# Tuning a nanobody against a sigma-70 family sigma factor

A tryptophan near the C-terminus is the landmark of this site on the target, a sigma-70 family RNA polymerase sigma factor. Around it lies a mostly helical surface of hydrophobic and charged side chains. The binder is a nanobody, and numbering runs sequentially along each chain.

Target: MTAAPGPGPRNGPPLGSRPARAPSDGRDPHDPGVSLARAALAGDTLAIQDLLAHLAPYVARICGPIALDDGPDAAQEALVAVFRSLRTLREPAALYGWTRAIAVREAVRVARRAARARPAELADLPAPDDPELAADIRDVLTRLSPEHRAVLVLRDLEGLDERAASRLLDIPAGTVKSRLHRARESFRKAWSA

Starting nanobody: QVQLQESGGGLVQPGGSLRLSCAASGSVSSFLFAGWYRQTPGNQRELVATIDSDGRADYADSLKGRFTISRENAENTVYLQMNSLKPEDTAIYYCKYLLIGSRRPYADYWGQGTQVTVSS

Structure prediction before any mutation:
């Protein structure tokens, strides 16, 4: 059985990772999202609403490249999961890594469900515009599986190393490595055409 | 914001060599992919070579062995070494980067092009 996801990937990516991809840097203890998480965990129910509104753009940025046409639905489901799971956030500083784990898992789940229900002909329908993802890049991403898109997001956009991505996706590190290689080659082929 | 500047083009005799460079300016930490393309009048740009962030290179089949793409990590610069040049290599050469940005997940940038002319 695959190793259980660990809390390590949510608590700051390894050195050499890209700068924070959230609307703010979770390393700052005065970051607005971290401050809202602190208040929410202390029992401030108004802070919960503000926290979810603060996280929504970050969640959408993660879900969009993974779930494409279903990105908005995936983001909504991810925010619901964040709300339901808020008490599992052990400390406010872990907010963005913890949110990322939820968002990626929900986006893959939603994308897998949609792929099984949607024939290839319907996949050619015009997708809603996503101001965070250029149309030509969106077209390239549609040619990859949700699993390949998730690995690209975690490794290339969020900067997680193989071990951190392995823990988040609950798959062996060797699988992360091979999946990333195949996903990048497919992406490069479509991008360079 | 981000601008790509090609250099190294010019006039060269058949059999000669040129080294093109493409430097990215602005707040750029890395690229996911970079590539060189070329274009003759009246035709679409055609791929010459690509390189990924790990240094893996891929080439158009007709150009293997004569052209080498490489990168210099410290300066976000990509090079195209062109050897054994032939008149049919005459074209405008463009670089293209796929950058990973904090405002957009992925962004394409093109250079303005540099002329390579191979003639006796």
């Amino acid at each position: 059985m695959t190793a259980a996801p660990g809390p390590g990937p949510r608590n700051g990516p390894p050195l050499g990772s890209r700068p924070a991809r959230a609307p703010s840097d979770g390393r700052d203890p005065h970051d607005p999202g971290v401050s809202l998480a602190r208040a929410a965990l202390a029992g401030d129910t108004l802070a919960i609403q503000d926290l979810l509104a603060h996280l929504a753009p970050y969640v959408a940025r993660i879900c969009g490249p993974i779930a494409l046409d279903d990105g908005p639905d995936a983001a909504q489901e991810a925010l619901v999961a964040v709300f339901r799971s808020l008490r599992t956030l052990r400390e406010p500083a872990a907010l963005y890594g913890w949110t990322r784990a939820i968002a990626v898992r929900e986006a893959v789940r939603v994308a897998r469900r949609a792929a099984r229900a949607r024939p290839a002909e319907l996949a050619d329908l015009p997708a809603p515009d996503d101001p965070e993802l250029a149309a030509d890049i969106r077209d390239v991403l549609t040619r990859l599986s949700p699993e390949h898109r998730a690995v690209l997001v975690l490794r290339d956009l969020e900067g997680l190393d193989e071990r951190a991505a392995s823990r988040l996706l609950d798959i062996p590190a060797g699988t992360v490595k091979s999946r990333l290689h195949r996903a990048r080659e497919s992406f490069r082929k479509a991008w360079s055409a | 914001q981000v601008q790509l500047q090609e250099s190294g083009g010019g006039l060269v005799q058949p059999g000669g060599s040129l080294r093109l460079s493409c430097a990215a300016s602005g707040s750029v930490s890395s690229f996911l992919f970079a590539g060189w393309y070329r274009q003759t009048p009246g035709n679409q740009r055609e791929l010459v070579a690509t390189i990924d962030s790990d240094g893996r290179a891929d080439y158009a089949d007709s150009l293997k062995g004569r052209f080498t793409i490489s990168r210099e990590n410290a300066e976000n610069t990509v090079y195209l070494q062109m050897n054994s040049l032939k008149p049919e290599d005459t074209a405008i050469y463009y670089c293209k980067y796929l950058l990973i940005g904090s405002r957009r997940p992925y962004a394409d940038y093109w250079g303005q092009g540099t002329q390579v002319t191979v003639s006796s």

Every structure and effect on binding here comes from computation, not experiment. Each design is built on and compared with the template, meaning the best sequence so far.

## 1. F33Y

Predicted affinity after F33Y turns out far lower. In CDR1, F33 rests against target R184, F187, R188 and W191. The tyrosine variant cannot be placed reliably. Its only addition is a hydroxyl, which may be costly to bury among aromatic rings and arginine stems.

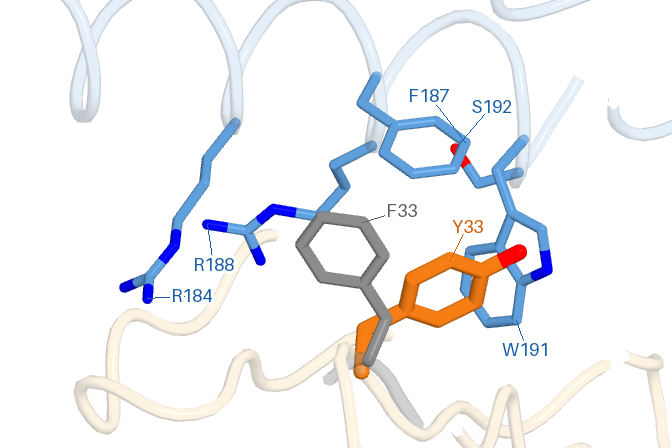
F33Y overlaid on the template's pose, with the old side chain gray, the new one orange, and target R184, F187, R188 and W191 blue. Only one of the repeated predictions is pictured each time, with dashes for its possible hydrogen bonds; a bond that most other predictions lack is treated as absent in the text.

## 2. A34L and D54E

With A34L and D54E, the affinity prediction drops sharply. A34 in CDR1 only grazes target W191, while D54 in CDR2 forms a salt bridge with target R184. No dependable pose emerges. Leucine may crowd its surroundings, or the longer glutamate may misplace the charge.

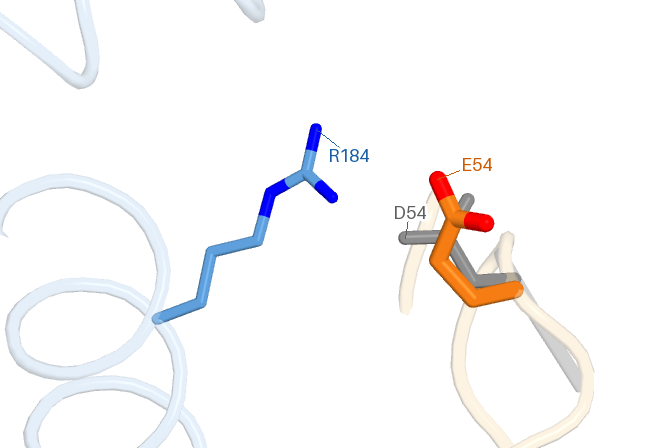
D54E overlaid on the template's pose, beside target R184.

## 3. Y106F

The Y106F variant's modelled grip is tighter than before. In CDR3, Y106 touches target I137, L157 and F187. The pose shifts, and F106 meets target P65, I137 and F187. These neighbours are nonpolar, so removing the hydroxyl plausibly makes the ring easier to bury. This design becomes the template.

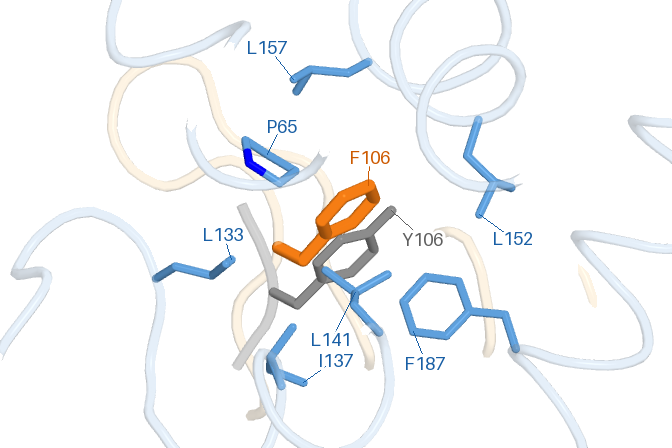
Y106F among target P65, I137, L157 and F187.

## 4. L32I and F33M

Computed affinity following L32I and F33M comes out higher. In CDR1, I32 keeps leucine's contacts with target D156 and F187, while M33 retains target F187, R188 and W191 but gives up R184.

The pose moves again. Binder S30 gains a hydrogen bond to the backbone of target D156, and framework Y37 switches its hydrogen bond from the backbone of target S192 to that of W191. Flexible methionine may help the loop settle, though neither mutation is tested alone. Both carry forward.

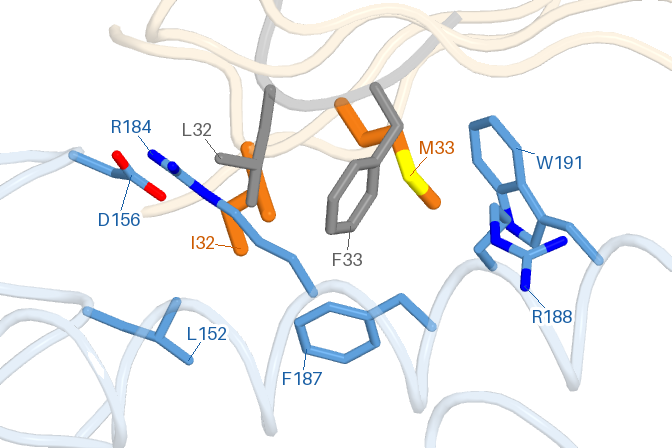
L32I and F33M with target D156, R184, F187, R188 and W191.

## 5. A107K

For A107K, expected affinity is down heavily. A107 in CDR3 sits against target E132. Lysine might seem a natural partner for that acid, but it finds no stable contact. The pose shifts, and despite some new contacts elsewhere, binder D108 loses its backbone hydrogen bond to target E132 and binder F106 leaves target L133. Disturbed packing along this target loop is a likely cause.

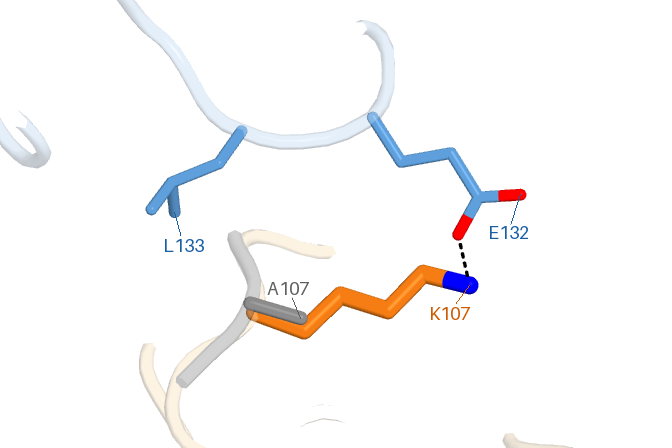
A107K beside target E132 and L133.

## 6. Y109N

The Y109N variant is predicted to hold the target far more loosely. Y109 in CDR3 both leans on target E132 and hydrogen bonds to it. The variant has no trustworthy pose. Asparagine can also hydrogen bond, but probably lacks the reach and flat surface needed here.

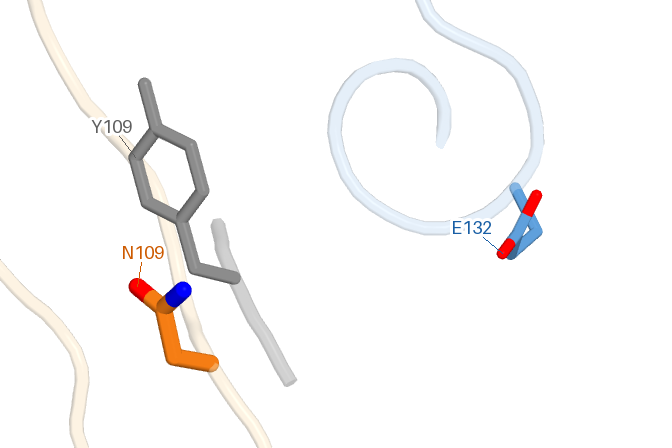
Y109N beside target E132.

## 7. S30L

Modelled affinity with S30L ends up much lower. S30 in CDR1 hydrogen bonds to the backbone of target D156 and touches L157. Leucine cannot make that side-chain bond, and the complex no longer settles convincingly. Its bulk may be hard to fit so near the target's main chain.

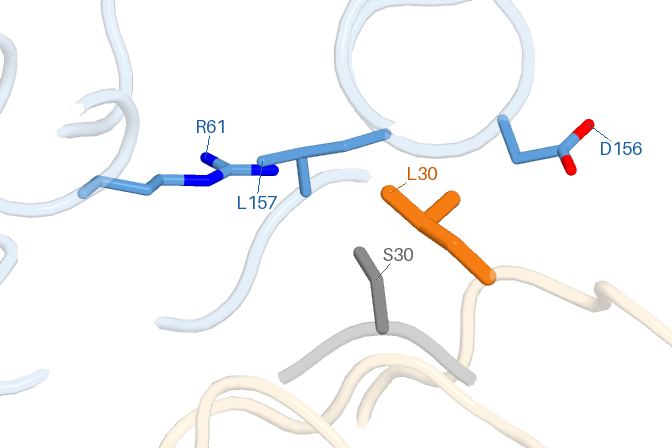
S30L near target R61, D156 and L157.

## 8. D54E and D108K

D54E with D108K sends the affinity prediction steeply down. Binder D54 now pairs with both target R155 and R184. D108 in CDR3 lies against target L133 and hydrogen bonds to the backbone at E132 and A134.

The variant's placement is uncertain. Lengthening one acid could spoil the salt bridges, and reversing the other's charge could unsettle the loop contacts. D54E appears in two losing pairs, which casts suspicion on it without isolating it.

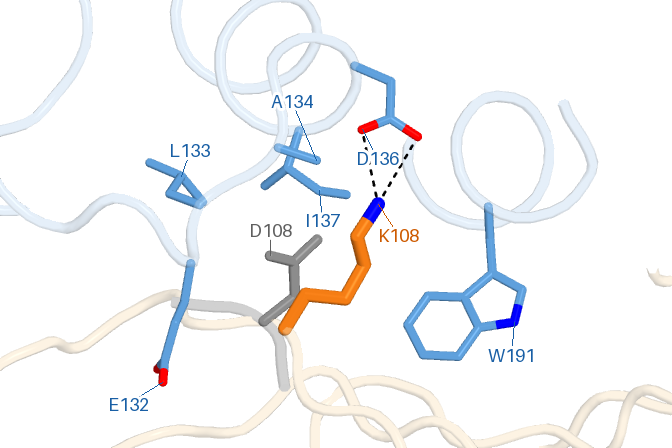
D108K with target E132, L133, A134 and D136.

## 9. D58G and I100Y

With D58G and I100Y, the computed grip is much looser. D58 in CDR2 touches target R188 but sits near the like-charged E185. I100 in CDR3 nestles among target P65, L152, V153, D156 and L157. No reliable pose results. Any relief of charge repulsion may be outweighed by a floppier CDR2, or by putting tyrosine in a largely nonpolar pocket.

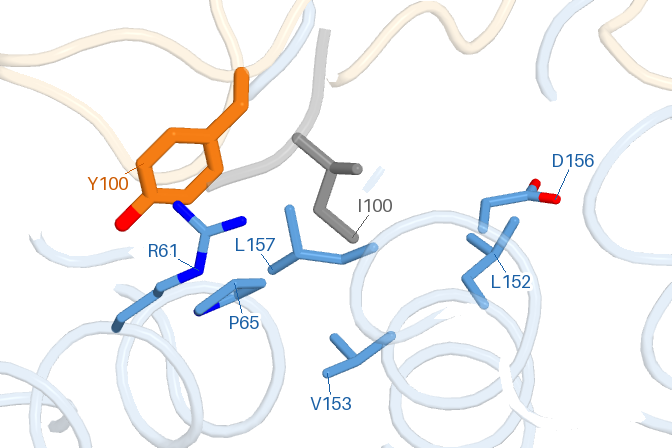
I100Y among target P65, L152, V153, D156 and L157.

## 10. S30G and I100F

Predicted affinity after S30G and I100F turns out higher. G30 gives up serine's hydrogen bond and only brushes target D156 and L157, while F100 keeps all of isoleucine's partners. Elsewhere, binder M33, L98 and F106 gain contacts with target R184, I137 and L152 respectively, although binder R104 loses a salt bridge to target E132.

The ring may fill the pocket better while glycine leaves room, but the credit cannot be divided. The result also suggests that S30L suffers from bulk more than from the lost bond, and that ring size alone does not explain design 9. Both mutations join the template.

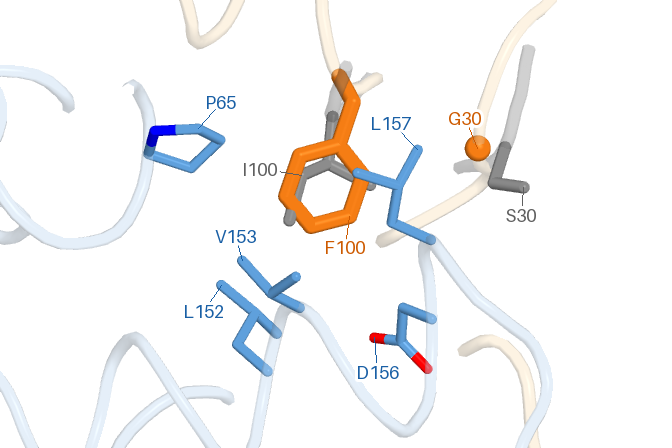
S30G and I100F with target P65, L152, V153, D156 and L157.

## 11. M33Q

For M33Q, computed affinity is sharply down. Binder M33 lies against target R184, F187 and W191, whereas the glutamine variant finds no convincing pose. The two side chains are similar in length, so polarity is the likely problem, as with tyrosine here.

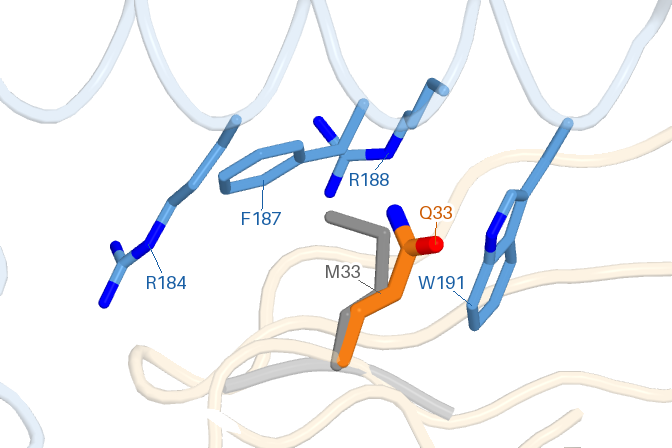
M33Q overlaid on the template's pose, with target R184, F187, R188 and W191.

## 12. R56Q

The R56Q variant's predicted grip is about the same as before. In this template, R56 in CDR2 merely skims target H181, and glutamine makes no lasting contact. There seems to be little to lose, and the template keeps R56.

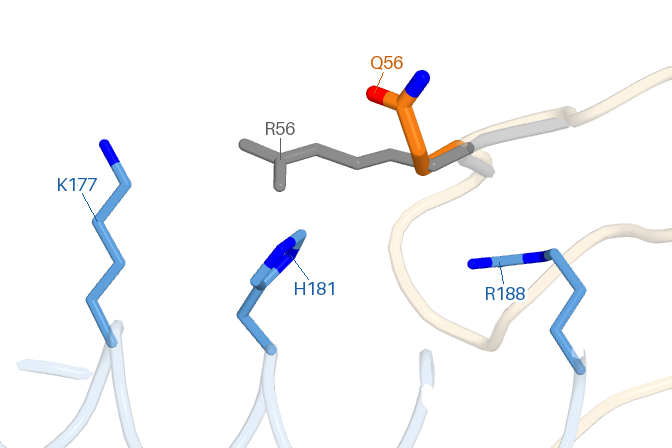
R56Q near target K177, H181 and R188.

## 13. L98G

Expected affinity following L98G is far lower. L98 in CDR3 spans target I137, F187 and W191, while glycine hardly reaches W191. Binder T50 also loses target W191, and binder R104 loses its salt bridge to target D130. Removing the side chain probably leaves a hole in the hydrophobic centre and loosens the loop.

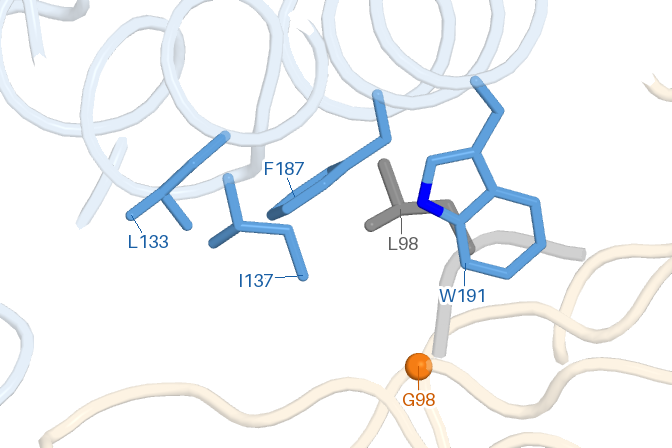
L98G with target L133, I137, F187 and W191.

## 14. R104K and P105I

R104K plus P105I brings a large fall in modelled affinity. Locally, these CDR3 mutations change little: K104 keeps the salt bridge to target D130, and I105 keeps target G64 and P65 while adding L68. Those contacts do not explain the fall.

Elsewhere, binder F106 loses target L68, binder T50 loses target W191, and binder D108 loses its backbone bond to target E132. Proline's rigidity may help shape CDR3, but a role for the arginine cannot be excluded.

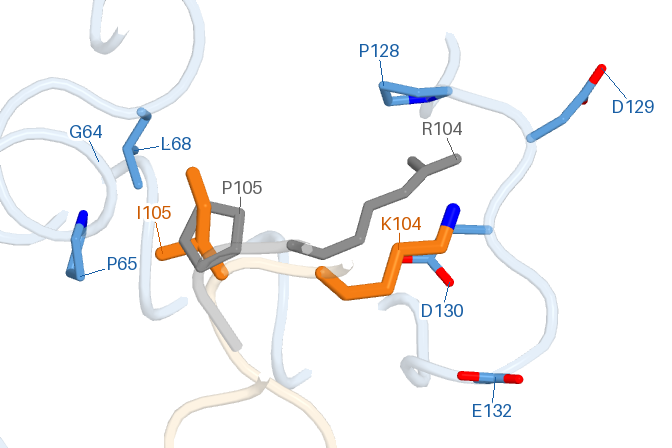
R104K and P105I with target G64, P65, L68 and D130.

## 15. D52P and R56L

With D52P and R56L in CDR2, the expected grip is looser. P52 still touches target R184 but cannot replace aspartate's salt bridge, although binder D54 gains a backbone hydrogen bond to that arginine. L56 loses the faint contact with target H181. Since R56Q changes little, D52P is the likelier cause, though it is not tested alone. Neither mutation is kept.

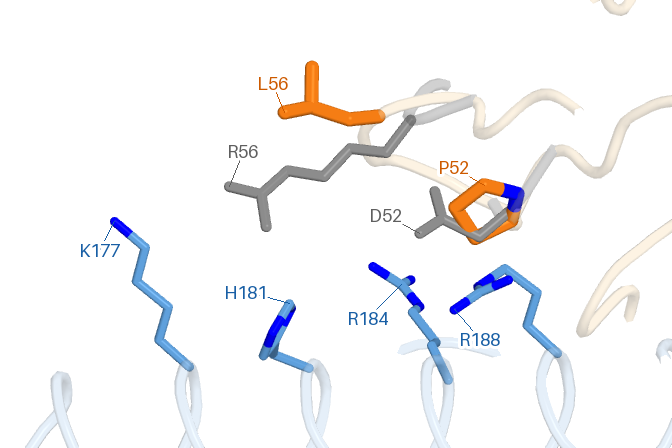
D52P and R56L near target H181, R184 and R188.

## What this target wants

The best overall is design 10, which carries S30G, L32I, F33M, I100F and Y106F. It has a confidently modelled interface and is predicted to bind far better than the starting nanobody.

Final nanobody: QVQLQESGGGLVQPGGSLRLSCAASGSVSGFIMAGWYRQTPGNQRELVATIDSDGRADYADSLKGRFTISRENAENTVYLQMNSLKPEDTAIYYCKYLLFGSRRPFADYWGQGTQVTVSS

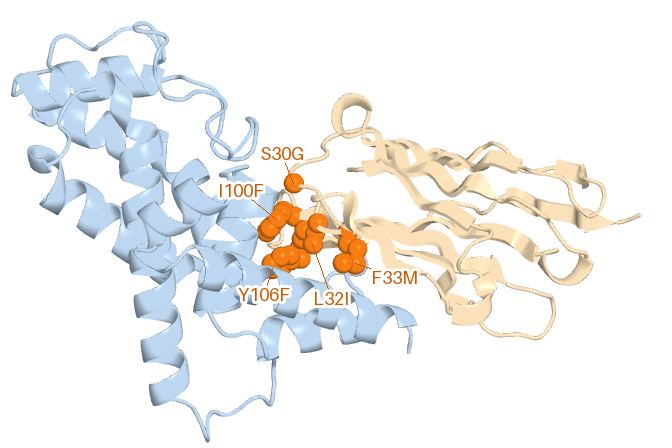
The final complex, with the target pale blue, the binder pale orange and side chains that differ from the start as orange spheres.

The predictions favor a hydrophobic centre built from CDR1 and CDR3. Binder I32, M33 and L98 together cover target F187 and W191, while binder F100 and F106 put nonpolar rings against the surface around target P65 and L152. Binder position 30 appears to need a small residue.

At the rim, they favor keeping the polar partners: binder D52 and D54 facing target R184, with D54 also reaching target R155, and binder R104 and D108 along the target loop from D130 to A134. Binder P105, A107 and Y109 are best left alone, while position 56 tolerates glutamine.

They argue against polar groups at binder positions 33 and 106, and possibly 100. Also disfavored are bulk at 30, a cavity at 98, and mutations that pull CDR3 away from the target's acidic loop.